# Designing a nanobody against an acyl carrier protein

The target is an acyl carrier protein from Bacteroidota: MEIKEFIEKFAEIFDETDASTLTPETKFREIDEWSSISALGVIALADEEFDVELSGSELRQVNTIQELYNLISSK

The starting nanobody, numbered sequentially along its chain, is: QVQLQESGGGLVQAGGSLTLSCAVSGLTSSIKLDGWFRQAPGKEREFVAAILKRGDNEYYTDSVKGRFTISRDNAKNTVFLQMNSLKPEDTAVYYCAALVRFRYLVKTGKRSGVYWGQGTQVTVSS

A model of the two together, with the target as the first chain:
Amino acid sequence: MEIKEFIEKFAEIFDETDASTLTPETKFREIDEWSSISALGVIALADEEFDVELSGSELRQVNTIQELYNLISSK
Amino acid sequence: QVQLQESGGGLVQAGGSLTLSCAVSGLTSSIKLDGWFRQAPGKEREFVAAILKRGDNEYYTDSVKGRFTISRDNAKNTVFLQMNSLKPEDTAVYYCAALVRFRYLVKTGKRSGVYWGQGTQVTVSS
Repeated sequence: MEIKEFIEKFAEIFDETDASTLTPETKFREIDEWSSISALGVIALADEEFDVELSGSELRQVNTIQELYNLISSK
Repeated sequence: QVQLQESGGGLVQAGGSLTLSCAVSGLTSSIKLDGWFRQAPGKEREFVAAILKRGDNEYYTDSVKGRFTISRDNAKNTVFLQMNSLKPEDTAVYYCAALVRFRYLVKTGKRSGVYWGQGTQVTVSS
């Protein structure tokens, strides 16, 4: 999966935030809609789309969408 | 649509135990994970525990690890939260939640991906 497609799927976690407002350099916790539910959404995305178990501690180690994509892709 | 109904709340002394239940109905095949959240008076709703539909992986907030256990009975479409060693700070309304698959949302992304129950009160007296 290419990063552009990843960004589109990542944006689906949110009701108000469009993929067009996001870049690989976006710090995802700084998205206005970000919450504890968003973190669960990322964990579910990793499981559903990548068949990857993403832990909360692993998620805390990354800050940008590019870093998140790299983390999930390396697993 | 997904509907959730909590039960099992009540008044309990510190150190005691309660089991919360969440009956889940409707389009349950669309659910990716089930969870429990809680809200104390004057505070924001906070995450307590979650269980993935696939693989049954469990996640807990730090303050409840070792005391609370989330589980699921797929035959009954019911999610449980076993709460042991309860403390007064655990007093809150507990909400069951279901996170549904976001990849089926229309391109607008405006539908909620989370369904909530009505809440059940847990009160822990000292």

None of these binders has been made or tested, so every structure and effect on binding is a prediction.

1. R111->K changes a CDR3 arginine that only grazes the target's D15. In silico, the variant is level with the parent, which stays. The lysine rests against D15, and the binder's A50, R54 and R101 pick up contacts with the target's L40, D47 and E48, without adding up to an advantage.

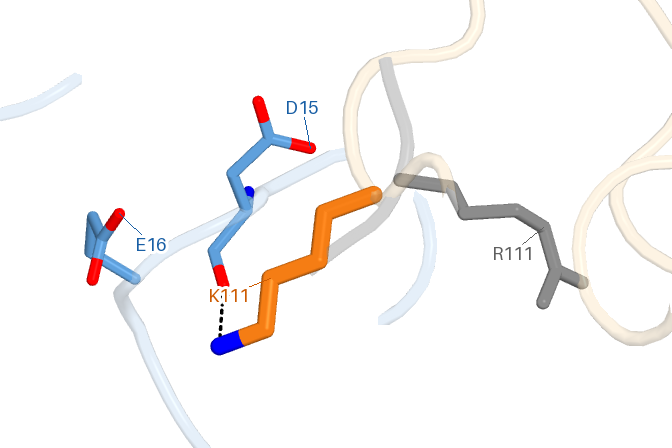
R111->K beside the target's D15 and E16, with the old side chain in gray, the new one in orange and target residues in blue. Dashes in these pictures mark polar contacts in a single prediction; only those that persist from model to model count as bonds in the text.

2. L52->F replaces a CDR2 leucine that lies against the target's D47. The variant underperforms and is dropped. It cannot be placed reliably on the target, so its contacts are unknown, but a rigid ring may fit this spot less well than leucine.

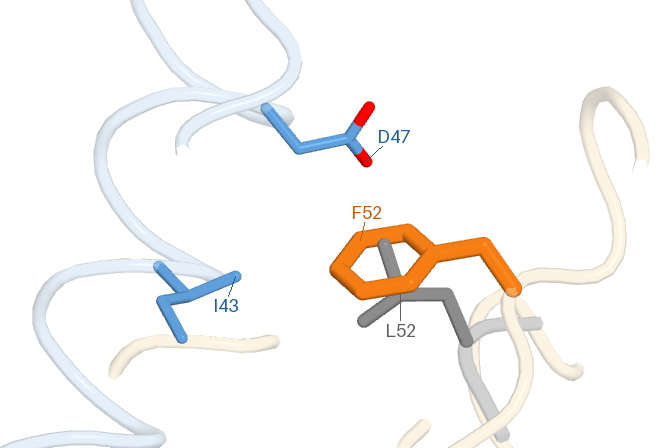
L52->F with the target's I43 and D47.

3. Y59->F removes the hydroxyl from a CDR2 tyrosine that leans on the target's I43. The computed result is a tie, and tyrosine stays. The variant's pose is uncertain, so we can only tentatively infer that the hydroxyl adds little in this parent.

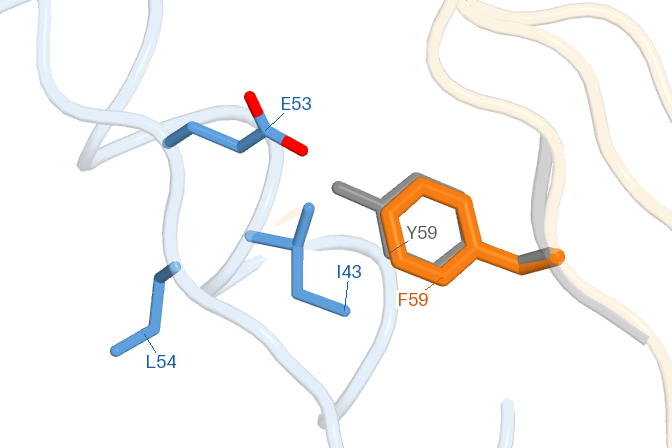
Y59->F, laid onto the earlier design's pose, with the target's I43, E53 and L54.

4. G109->V adds a branched side chain in CDR3, where glycine just brushes the target's F14. Performance in silico is unchanged, and the parent is retained. Valine only skims the target's D15, probably burying too little surface to matter. A new hydrogen bond from the binder's R54 to the target's D47 backbone brings no net gain.

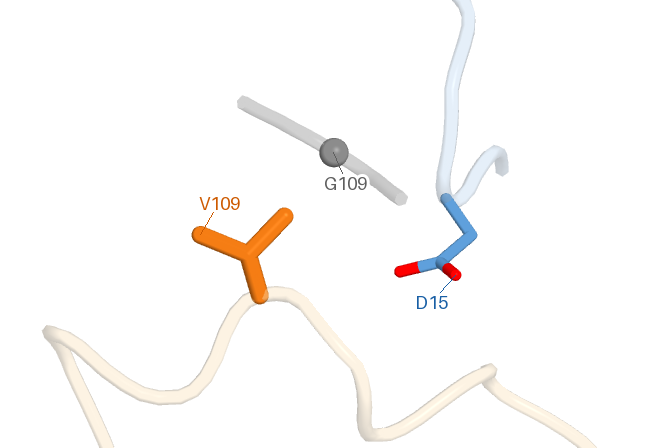
G109->V near the target's D15, with the old binder laid onto the new pose.

5. R103->H swaps out a CDR3 arginine that forms salt bridges with the target's E48 and E49. The variant neither outperforms nor underperforms, and is set aside. Its placement is too uncertain to read, but since histidine is shorter and mostly uncharged, the tie suggests that those salt bridges are dispensable.

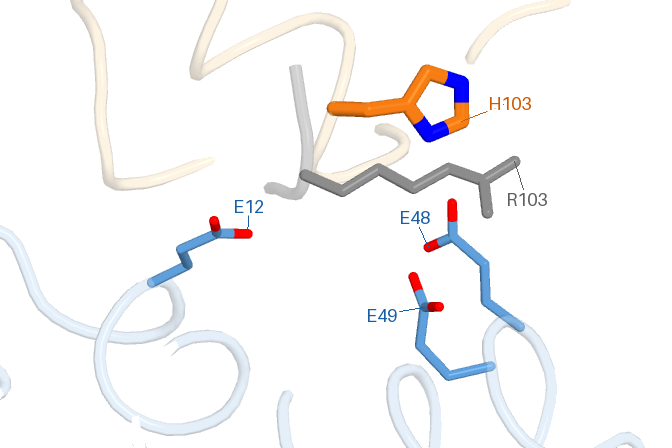
R103->H with the target's E12, E48 and E49.

6. S112->I puts a hydrophobic side chain in place of a CDR3 serine in marginal contact with the target's D15. This outperforms the parent in silico and takes its place. Isoleucine only grazes the target's E12, while the binder's R54 gains a hydrogen bond to the target's D47 backbone. That bond also appeared in the ties of trials 1 and 4, so the contacts leave the gain unexplained.

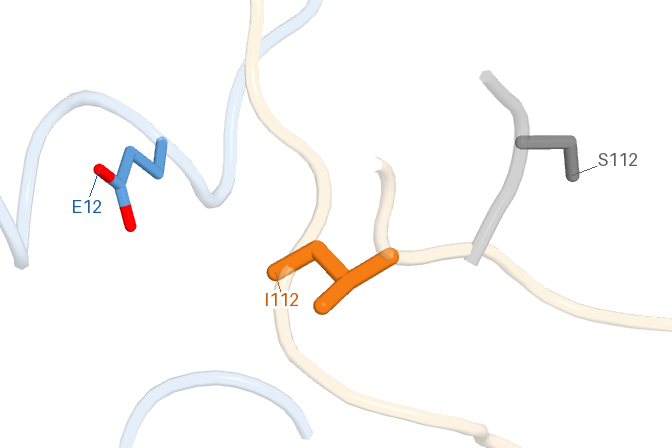
S112->I near the target's E12, with the old binder laid onto the new pose.

7. R111->K is tried in the I112 parent, where the arginine has no lasting contact with the target. The two designs come out even, so arginine remains. Lysine again settles against the target's D15, apparently a contact of little value.

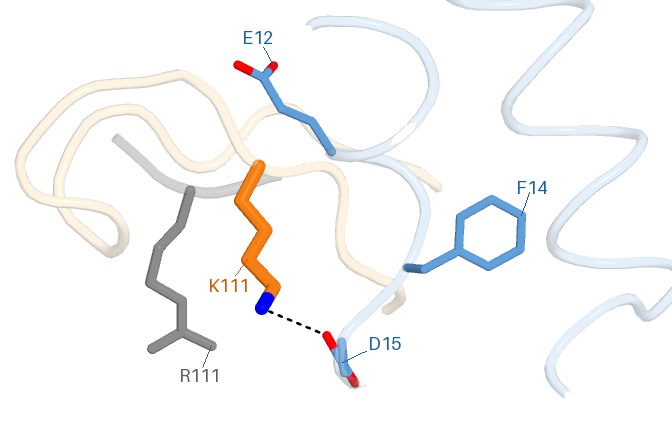
R111->K with the target's E12, F14 and D15.

8. R54->Y replaces a CDR2 arginine that lies along the target's D47, hydrogen-bonds to its backbone and forms salt bridges with D47 and D51. The parent outperforms this variant and is kept. No dependable pose emerges, but the likely cost is the lost charge: tyrosine can donate a hydrogen bond, yet cannot neutralize neighboring carboxylates.

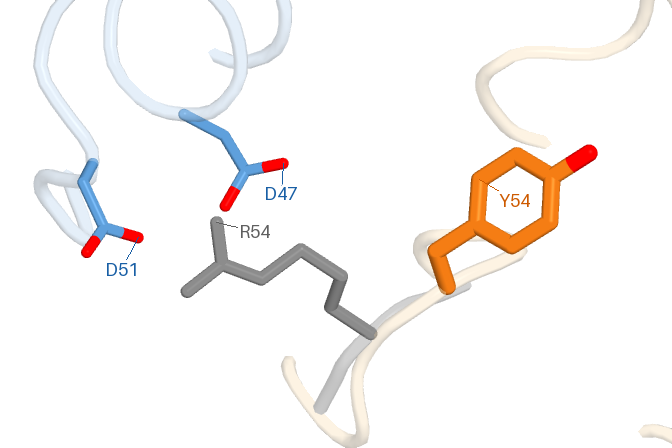
R54->Y with the target's D47 and D51.

9. A50->I enlarges a CDR2 alanine that lightly touches the target's L40. It underperforms by a wide margin in silico and is discarded. The model cannot settle on a pose, so crowding is only an inference. The target's L40 is already surrounded by the binder's L33, F37 and F47, which may leave no room for a branched side chain.

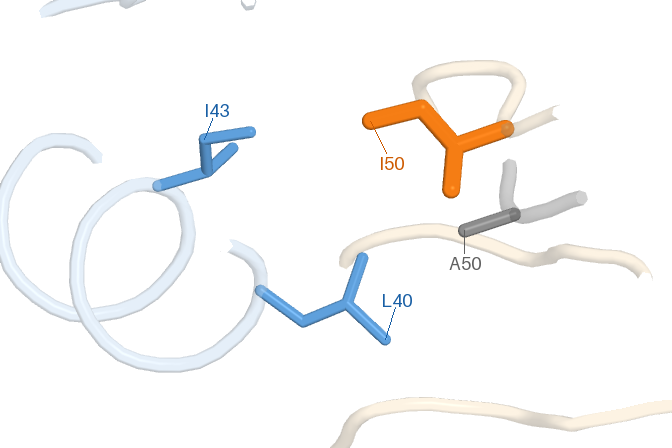
A50->I with the target's L40 and I43.

10. Y104->M changes a CDR3 tyrosine that makes no consistent contact with the target. The predicted outcome is a draw, leaving the parent in place. Methionine does not engage the target either. The binder's R101 gains a salt bridge with the target's E49 but also nears the like-charged K9, and these effects may offset each other.

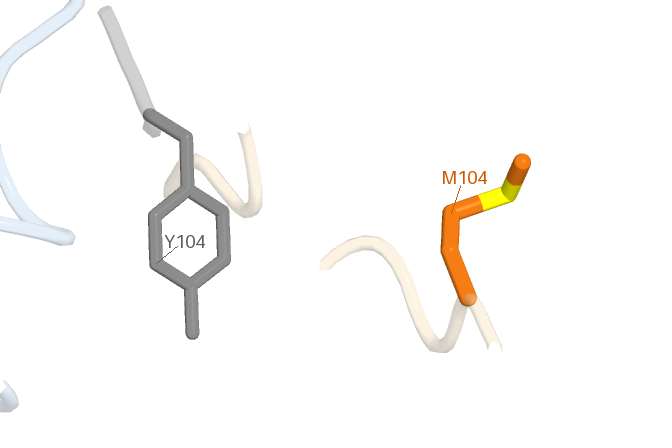
Y104->M, with the old binder laid onto the new pose and no target residue close enough to draw.

11. R101->A trims a CDR3 arginine that forms a salt bridge with the target's E48. The variant keeps pace with the parent and is not adopted. Alanine makes no stable contact, so the bridge seems expendable, perhaps because an exposed ion pair gains little over contact with water.

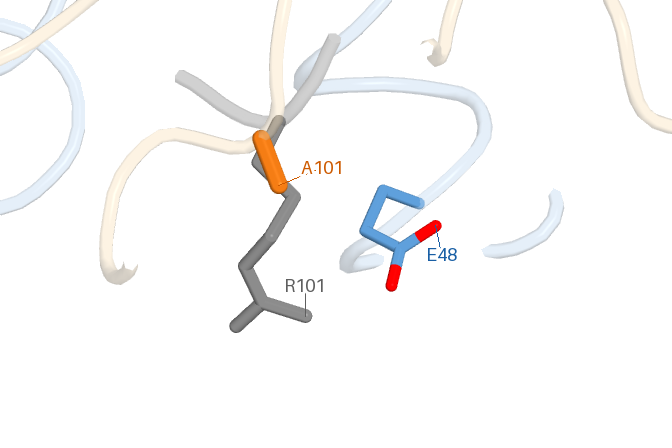
R101->A with the target's E48.

12. Y104->R introduces a positive charge at the CDR3 position where tyrosine stays clear of the target. In silico it makes no real difference, and tyrosine is retained. Yet the arginine is busy: it lies against the target's E12 and D15, hydrogen-bonds to the backbone of F14 and D15, and pairs with D18, while its own backbone bonds to that of E12. Elsewhere, the binder's R111 backbone bonds to the target's D15, and R101 loses its bridge to E48. The new polar contacts may merely repay the cost of shedding water.

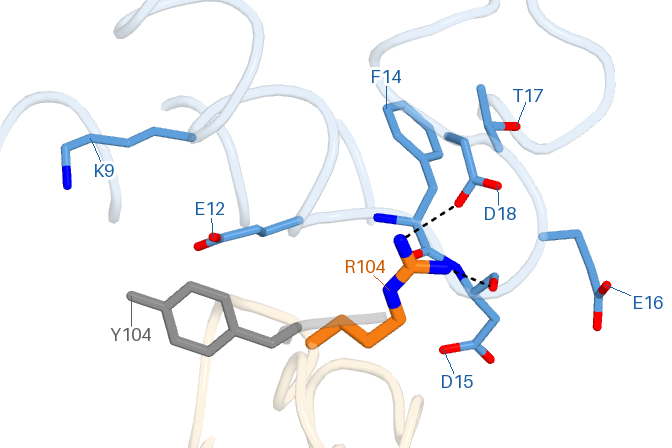
Y104->R with the target's K9, E12 and the stretch from F14 to D18.

13. G55->S adds a small polar side chain at a CDR2 glycine with no regular target contact. The variant outperforms by a large margin in silico and becomes the parent. Serine hydrogen-bonds to the target's D47, which the binder's L52 and R54 already engage, and the binder's K65 no longer sits near the target's like-charged R60. The hydroxyl probably reinforces the hold on D47, and replacing glycine may also steady the loop.

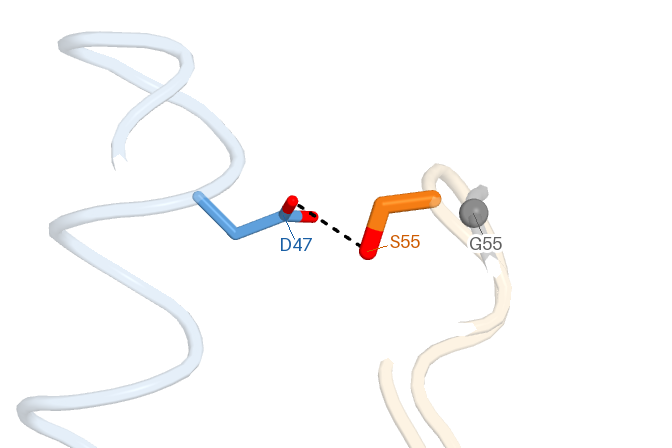
G55->S beside the target's D47, with the old binder laid onto the new pose.

14. L52->K places a charge where the CDR2 leucine now nestles against the target's I43 and D47. It heavily underperforms the parent, so leucine stays. Lysine forms salt bridges with the target's D47 and E53, but the pose shifts. The binder's S55 and N57 gain hydrogen bonds to E53 and F47 meets the target's S36, while L33 loses the target's L40 and R54 loses its close fit and backbone bond to D47. Together with trial 2, this suggests that position 52 needs leucine's shape as well as its nonpolar character.

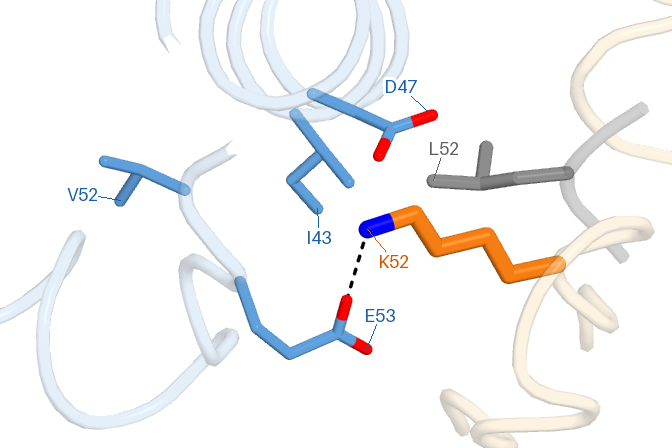
L52->K with the target's I43, D47, V52 and E53.

15. V114->L lengthens a CDR3 valine that sits against the target's I37. The computed performance falls far below the parent's, and the substitution is rejected. Leucine still touches I37, so the contacts do not account for the loss. Valine's shorter, beta-branched shape may suit the space or the local backbone better.

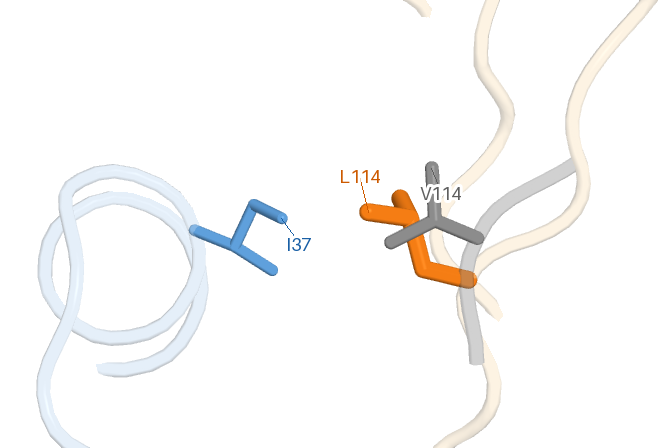
V114->L with the target's I37.

16. K32->R exchanges a CDR1 lysine that rests on the target's E48 and forms a salt bridge with it. Arginine outperforms lysine in silico and is carried forward. It preserves both interactions and also reaches the target's A44. Its broad, flat guanidinium group probably covers more of the helix while keeping the charge paired.

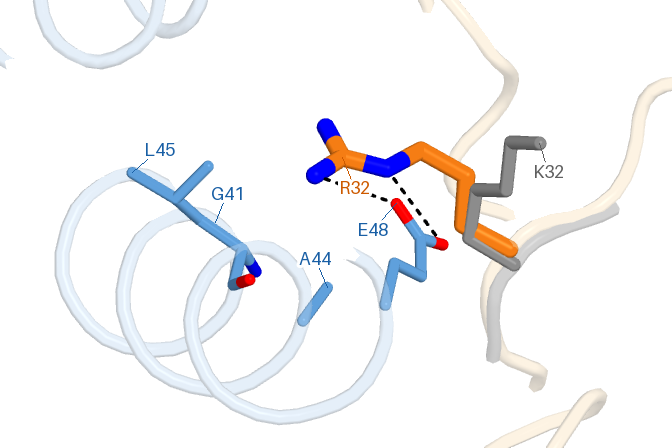
K32->R with the target's G41, A44, L45 and E48.

17. R111->K is tried in the R32 parent. Here the arginine hydrogen-bonds to the backbone of the target's A11, F14 and T17, pairs with D18, and meets D15 through both side-chain contact and a bond from its own backbone. The prediction shows no appreciable change, and the parent stands. Lysine keeps only the contact against D15. The binder's L99 and R101 gain contacts with the target's L40 and E48, while F102 loses E12. Those gains may compensate, but with ties in every parent tried, arginine's network looks optional.

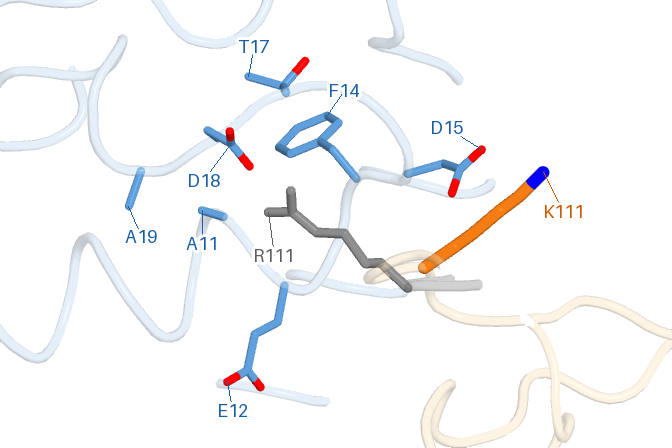
R111->K with the target's A11, E12, F14, D15, T17, D18 and A19.

The best design combines K32->R/G55->S/S112->I. It far outperforms the starting nanobody in silico, and its interface is predicted with confidence.

Its sequence is: QVQLQESGGGLVQAGGSLTLSCAVSGLTSSIRLDGWFRQAPGKEREFVAAILKRSDNEYYTDSVKGRFTISRDNAKNTVFLQMNSLKPEDTAVYYCAALVRFRYLVKTGKRIGVYWGQGTQVTVSS

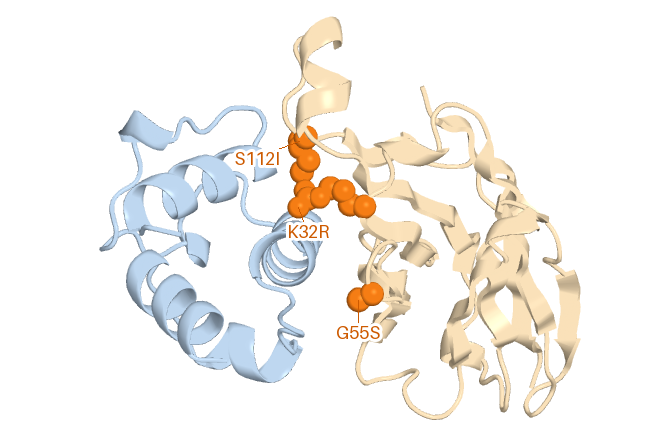
The whole final complex, with the target in pale blue, the binder in pale orange and the side chains that differ from the start as orange spheres.

The predictions favor a binder that fits closely over the target's hydrophobic I37, L40 and I43 and pairs with the acidic residues alongside them. On the binder, L33, F37 and F47 cover L40, while F37, V114 and W116 cover I37, and L52 and Y59 meet I43. Of these, L33, F37, F47 and W116 were never varied, so their role rests on the modelled contacts. Isoleucine is preferred to serine at 112, where it lies against the target's I13 in the final model.

The target's D47 appears to be the main polar anchor. The models favor leucine at binder position 52 to lie against it, arginine at 54 to pair with it and D51, and serine at 55 to donate a hydrogen bond. Farther along the binder's footprint, arginine at 32 pairs with the target's E48 and covers A44.

The predictions argue against extra bulk at 50 and 114, phenylalanine or lysine at 52, and trading the charge at 54 for tyrosine. They are largely indifferent to the substitutions tried at 59, 101, 103, 104, 109 and 111. Although this target is acidic, additional salt bridges alone bring no predicted gain, and the favored polar contacts are those that preserve the fit over its hydrophobic patch.